Mutations in a minibinder against a DinB-like domain-containing protein

The starting design is a 64-residue, three-helix minibinder: GEKIPEAFYKLAKKILEDLLKEARKGGSERNKKTIRIAEFILKLLLAGNPKAISFVEFLMFRLY

Its target is a DinB-like domain-containing protein: MDGRRYSHAVDVDWNAELVDQLESHWHAQLRPRLNGLTDDEYFWQPVPGCWTLSRRGSEEFVLDYAHPLNGPAPVTTIAWRLAHLLDVFGPPATPHFEGSPGGQTAMTYPGTAAAALRQLDGGHDAWVRDLRSLGATGIIRAQGAISPPEYAEAPMAKLILHTHREVIHHGAEICLLRDLYLGKGGLSGL

Computed backbone of the complex, before any changes:
Amino acid sequence: MDGRRYSHAVDVDWNAELVDQLESHWHAQLRPRLNGLTDDEYFWQPVPGCWTLSRRGSEEFVLDYAHPLNGPAPVTTIAWRLAHLLDVFGPPATPHFEGSPGGQTAMTYPGTAAAALRQLDGGHDAWVRDLRSLGATGIIRAQGAISPPEYAEAPMAKLILHTHREVIHHGAEICLLRDLYLGKGGLSGL
Amino acid sequence: GEKIPEAFYKLAKKILEDLLKEARKGGSERNKKTIRIAEFILKLLLAGNPKAISFVEFLMFRLY
Repeated sequence: MDGRRYSHAVDVDWNAELVDQLESHWHAQLRPRLNGLTDDEYFWQPVPGCWTLSRRGSEEFVLDYAHPLNGPAPVTTIAWRLAHLLDVFGPPATPHFEGSPGGQTAMTYPGTAAAALRQLDGGHDAWVRDLRSLGATGIIRAQGAISPPEYAEAPMAKLILHTHREVIHHGAEICLLRDLYLGKGGLSGL
Repeated sequence: GEKIPEAFYKLAKKILEDLLKEARKGGSERNKKTIRIAEFILKLLLAGNPKAISFVEFLMFRLY
């Protein structure tokens, strides 16, 4: 059995391509736009009734939840969207791909912008580290026990692509919300 | 031992039950998949299985 007739000279390192997708957006478009984020920006409610974080203890904040499945997505604070990204990356100590459940145990979130950015950076760094460790073969393996049965036979790459879509999509929302906050003085500062 | 904290149990249960209520209003393939996964996670939660906590995260972020 000789398959050399169909062999090609170029093998794409798809692990590296996935890392580059995230890192290009992170370093060029998202993270610099968050520098100096203030608590006023973090908790700014663009409209009444938007989803935000609610205090449950001295340092514990929880997400407002409702069901976006059957209606328009809600307007949210930057705090809400950053909390979403913290969950997307997971805690820095959580092994993302090895079948041990992570410690997303608190379902509580930072009450300040500075703390949220520190946790986001930690989560990002840990995600990239774990993704790189998978290598090219790890991204084509089945998700297995880290996922519910509906996705257990899907490749790891499907989970990674989903994660990166969430970061890019919601990262853009955060940046727009901040631009609106910073520009609102022109509308109301007369 | 590892346990599901009471505050997490109550919050996760409410999230799953509310999500199921809303997902059942529609008939899309996304809604149907959400129902199957949410029911699976709720079963684990009610049984006290700590994997339910990790799978709530899966549902909220990786399913959508």

Binder helix 1 lies along the target loops bearing Tyr65 to Asn70 and Thr105 to Met107. Helix 2 meets target Leu69, Asn70 and Pro148 to Tyr151, while helix 3 runs from the region of target Pro148 to Asp87, Val88 and His162. All structures and outcomes here are computed predictions, untested by experiment. Each variant is compared with the template, meaning the best design so far.

1. Problem: Does the variant with binder Leu19 to Glu outperform the template at binding? Solution: No, it is predicted to underperform. Leu19, in helix 1, rests against target Leu69. A charge probably suits that nonpolar neighbour poorly, but the variant cannot be placed reliably, so its contacts are unknown.

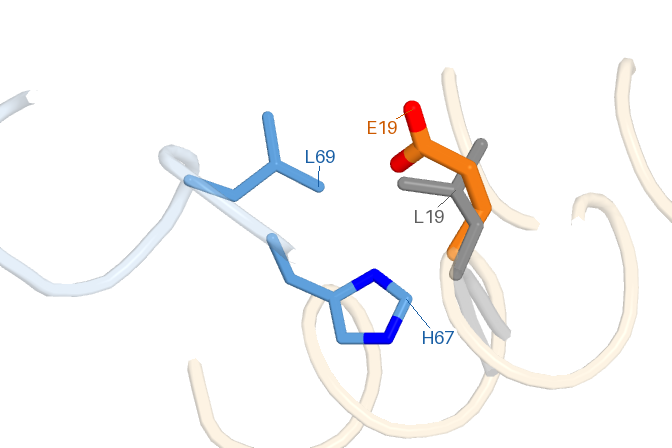
Leu19 to Glu, overlaid on the template's pose, with the old side chain gray, the new one orange and target His67 and Leu69 blue. Only one of the repeated predictions is pictured each time, with dashes for its possible hydrogen bonds; the text follows the consensus of the predictions, so the two can differ.

2. Problem: I need a binder at least as good as the template. Does Tyr64 to Thr clear that bar? Solution: Yes, it is predicted to match it, though a tie leaves the template unchanged. At the binder's tail, Tyr64 only grazes target Glu166, whereas Thr64 meets target Tyr65 and His67. Binder Asp18 and Glu22 stop packing against that histidine, which may offset the gain.

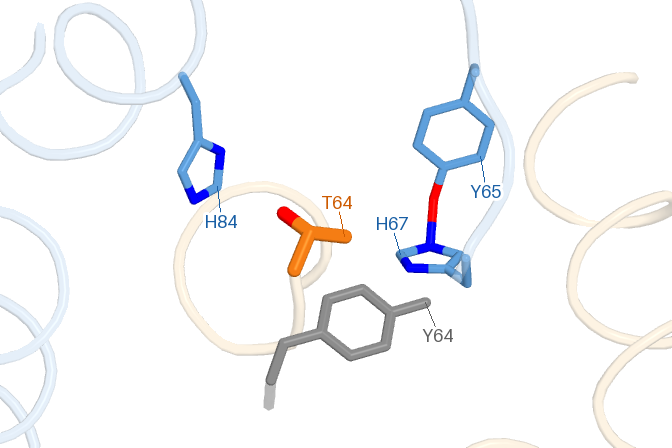
Tyr64 to Thr near target Tyr65, His67 and His84, with the old binder overlaid on the new pose.

3. Problem: If the template acquires Phe8 to Asp, which way does binding move? Solution: Upward, by prediction, and this variant becomes the template. Phe8, in helix 1, lies against target Thr105, Ala106 and Met107. Asp8 keeps the methionine contact and forms a salt bridge with target Arg56, which binder Ala7 now touches too. Pairing charges appears more useful here than covering the loop with a ring.

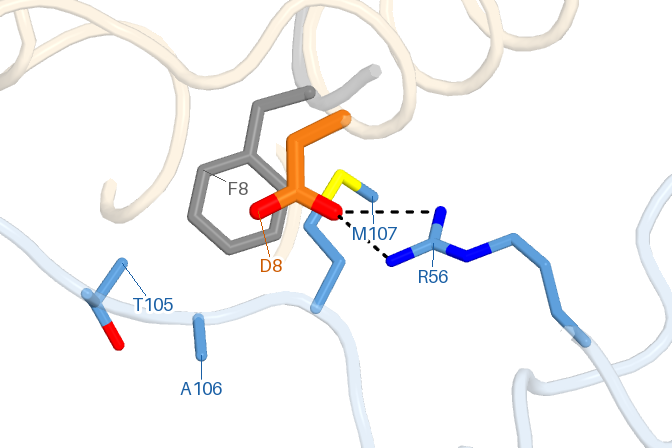
Phe8 to Asp with target Arg56, Thr105, Ala106 and Met107.

4. Problem: Compared with the template, does Arg62 to Thr improve binding? Solution: No, predicted binding declines. Arg62, in helix 3, packs against target Tyr151 and His162, which Thr62 hardly reaches. Binder Phe40 and Phe55 also lose contact with target Pro148 and Ile146, respectively. Arginine's length probably matters for reaching both rings.

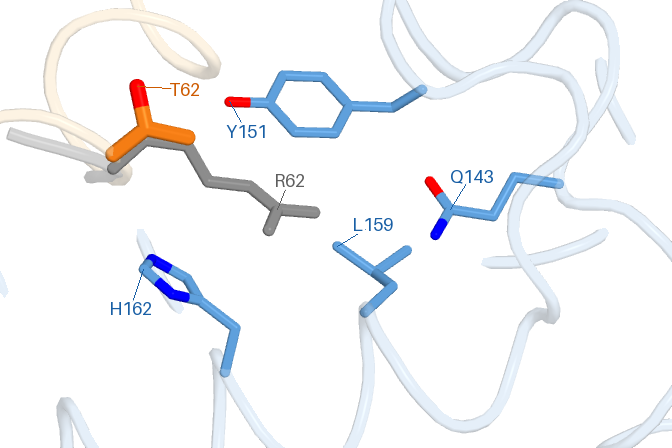
Arg62 to Thr with target Gln143, Tyr151, Leu159 and His162.

5. Problem: Does the Pro50 to Thr variant outperform the template? Solution: No, they are expected to perform alike. This helix 3 position shifts from target Gln104 to Thr105. Binder Asp8 gains a hydrogen bond to the target backbone while binder Lys51 loses one, suggesting an even exchange.

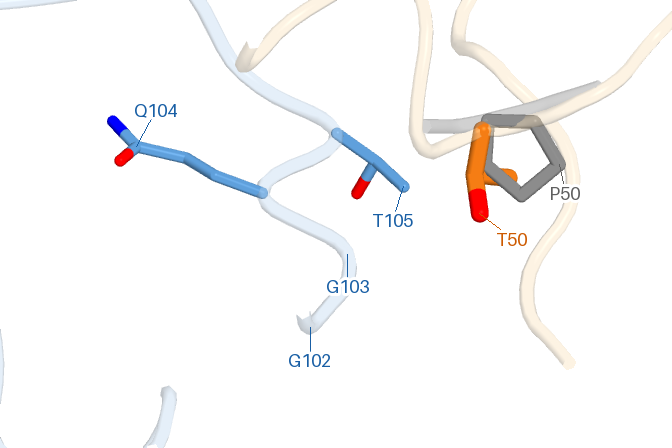
Pro50 to Thr beside target Gly102 through Thr105.

6. Problem: Is the Ala12 to Phe variant at least as good as the template? Solution: No, it is predicted to fall short. Either side chain touches target Met107 from helix 1, but with phenylalanine, binder Asp8 and Leu11 lose that methionine and Ala7 loses target Arg56. The ring seems to crowd out its neighbours.

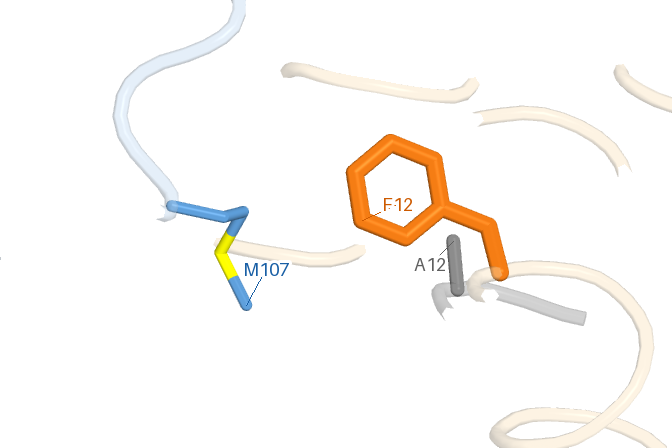
Ala12 to Phe beside target Met107.

7. Problem: Suppose the template takes on Lys51 to Arg. Where does binding go? Solution: Probably nowhere, as the prediction stays flat. Lys51, in helix 3, donates a hydrogen bond to the backbone of target Ala145, while Arg51 leans on target Pro101 instead. That bond appears replaceable, perhaps helped by new ones from binder Arg30 and Tyr64.

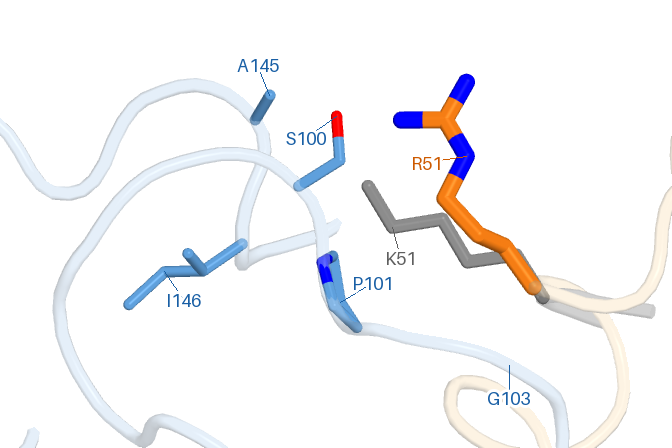
Lys51 to Arg with target Ser100, Pro101 and Ala145.

8. Problem: Does Ile15 to Thr give better binding than the template? Solution: No, modelled binding is on a par. Both residues sit against target Tyr65 from helix 1. Threonine branches close to the backbone as isoleucine does, which may preserve enough packing despite its polar hydroxyl.

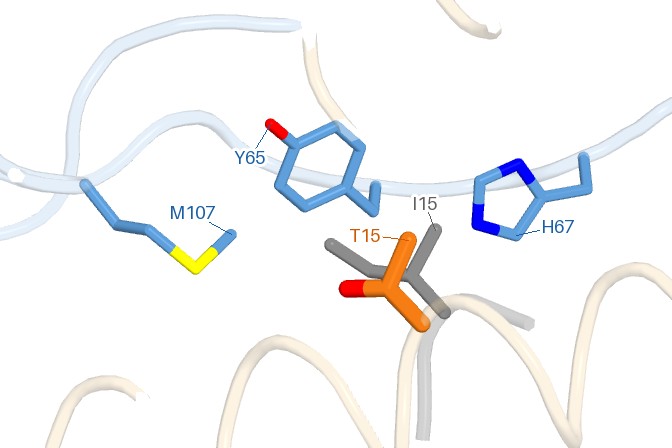
Ile15 to Thr with target Tyr65, His67 and Met107.

9. Problem: Does the Ile37 to Tyr variant beat the template? Solution: No, their predicted binding is similar. Ile37, in helix 2, contacts target Pro148, Glu150 and Tyr151. Tyrosine keeps the first two and hydrogen-bonds to the glutamate, but binder Arg36 loses its salt bridge to that same residue. One polar interaction apparently substitutes for another.

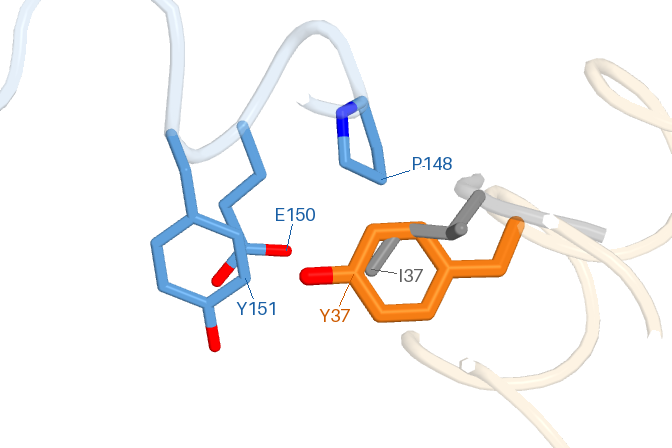
Ile37 to Tyr with target Pro148, Glu150 and Tyr151.

10. Problem: With the template as the bar, does Asp8 to Tyr clear it? Solution: No, its computed binding falls short. The salt bridge to target Arg56 disappears, and the tyrosine only brushes target Gln104, Thr105 and Met107. A neutral ring seems to offer little in return for the lost charge pair.

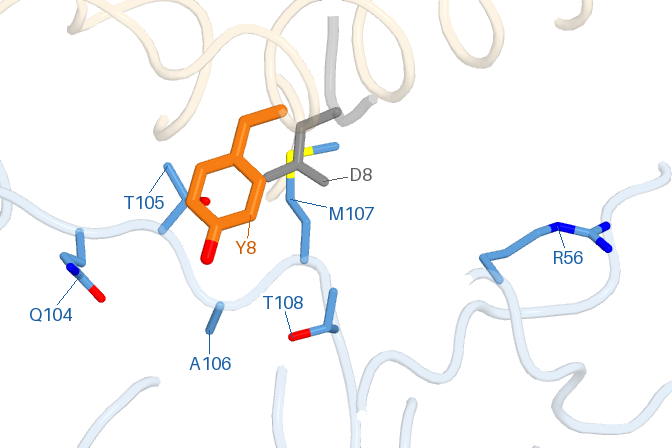
Asp8 to Tyr with target Arg56 and Gln104 through Thr108.

11. Problem: In which direction does Phe61 to Ile move the template's binding? Solution: Upward by a large predicted margin, making this the new template. Phe61, in helix 3, contacts target Val88, His162, Thr163 and Glu166. Ile61 settles against target His84 and Val88, with a hydrogen bond from its backbone to target His162. The starting design has that bond too, so the better fit of a compact, branched side chain is the likelier explanation.

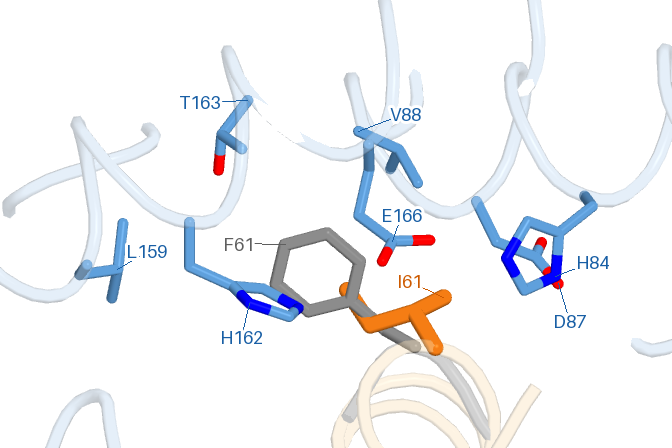
Phe61 to Ile with target His84, Val88, His162, Thr163 and Glu166.

12. Problem: Relative to the template, does Asp8 to Trp improve binding? Solution: No, predicted binding drops sharply. Tryptophan covers target Thr105, Ala106 and Met107 much as phenylalanine does, but the salt bridge to target Arg56 goes, along with binder Ala7's hold on that arginine. Every aromatic residue tried here trails aspartate, which points to the value of the charge.

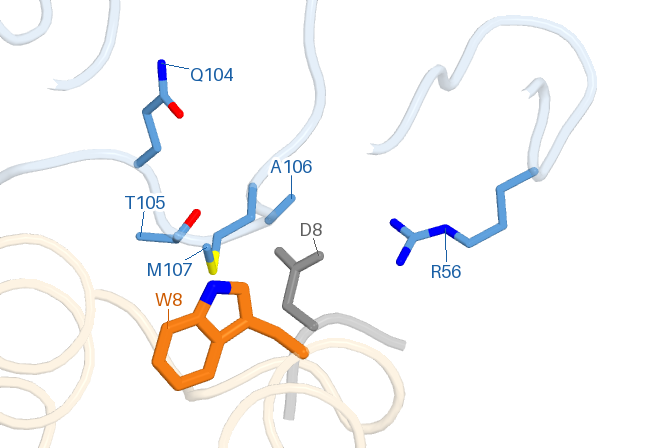
Asp8 to Trp with target Arg56 and Gln104 through Met107.

13. Problem: Does the Glu57 to Lys variant outperform the template? Solution: Yes, it is predicted to, and it becomes the template. Glu57, in helix 3, holds a negative charge close to target Asp87. Lys57 forms a salt bridge with that aspartate, touches target Gln104 and hydrogen-bonds to the backbone of target Ala106. Turning repulsion into attraction plausibly explains the gain.

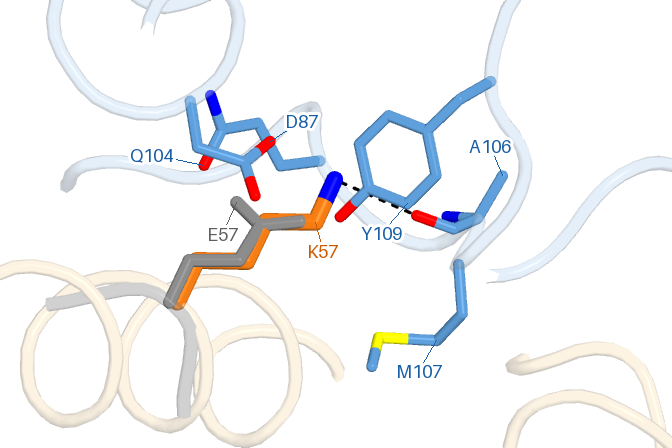
Glu57 to Lys with target Asp87, Gln104 and Ala106.

14. Problem: I need to at least equal the template. Does Ile61 to Thr qualify? Solution: Yes, it is expected to match it, and Ile61 stays. Threonine retains the packing against target His84, Asp87 and Val88 and the backbone hydrogen bond to target His162. Compact, branched shape may therefore count for more here than a wholly nonpolar surface.

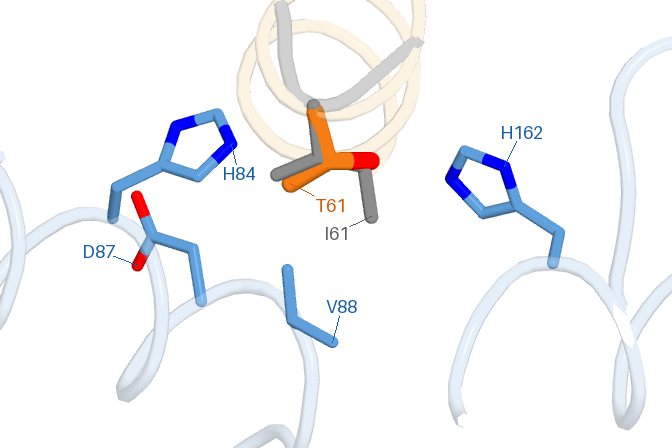
Ile61 to Thr with target His84, Asp87, Val88 and His162.

15. Problem: If the template acquires Ser54 to Ala, how does binding shift? Solution: It is predicted to stay flat. Ser54, in helix 3, touches target Pro101, while alanine makes no lasting target contact. The hydroxyl and this small contact appear to contribute little.

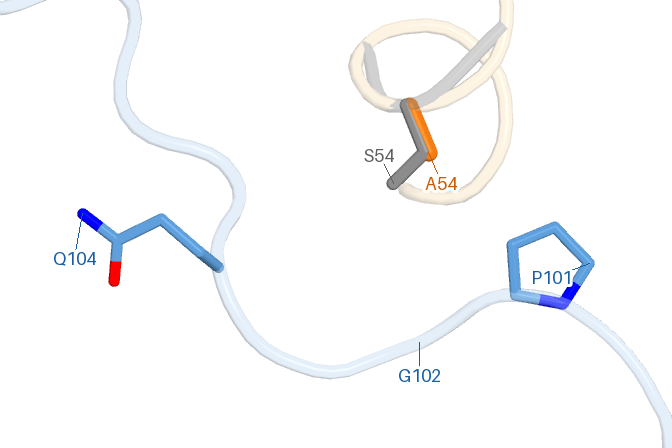
Ser54 to Ala with target Pro101, Gly102 and Gln104.

16. Problem: Does the Pro50 to Val version bind better than the template? Solution: No, computed binding is about level. Pro50 skims target Gln104 and Thr105, whereas valine rests on target Gly103, and binder Pro5 and Asp8 give up some packing on the same loop. As with threonine, the position seems tolerant.

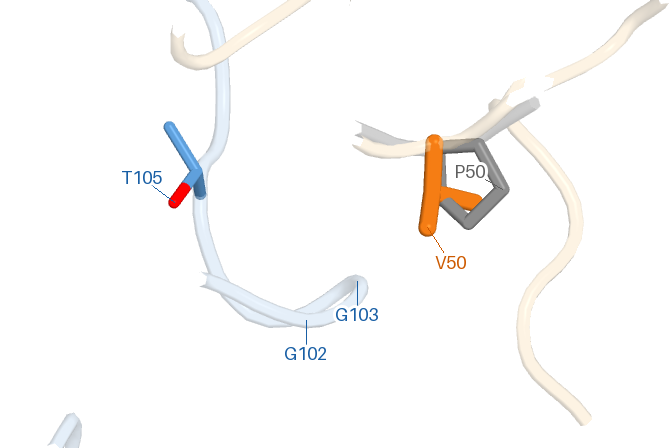
Pro50 to Val with target Gly102, Gly103 and Thr105.

The best design overall is variant 13, which carries Phe8 to Asp, Phe61 to Ile and Glu57 to Lys. It is predicted to bind far better than the starting design, and its interface is modelled with confidence.

Final sequence: GEKIPEADYKLAKKILEDLLKEARKGGSERNKKTIRIAEFILKLLLAGNPKAISFVKFLMIRLY

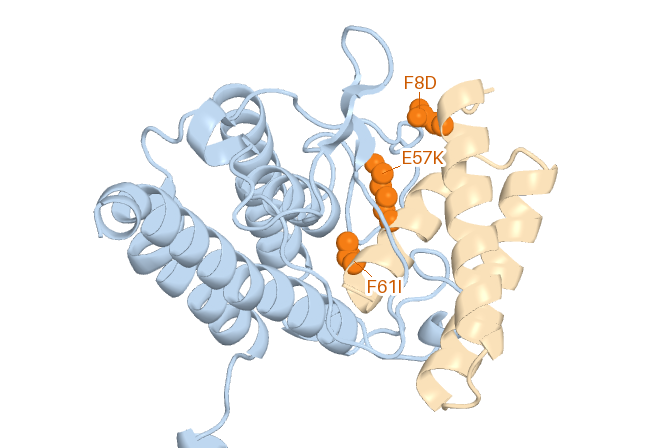
The final complex, with the target pale blue, the binder pale orange and the side chains that differ from the start as orange spheres.

Against this target, the predictions favor complementary charges at two binder positions: Asp8 facing target Arg56, and Lys57 facing target Asp87. At binder position 61 they favor a compact, branched side chain, isoleucine or threonine, against target His84 and Val88. They also favor keeping the long Arg62 beside target Tyr151 and His162, the small Ala12 beside target Met107 and, with less structural certainty, the nonpolar Leu19 beside target Leu69.

Binder Phe40, Phe55 and Phe58 cover the patch around target Pro148, although no variant tests them. Binder positions 15, 37, 50, 51, 54 and 64 accept the mutations tried without clear gain. The predictions argue against aromatic rings at binder positions 8, 12 and 61, glutamate at 19 or 57, and shortening position 62 to threonine.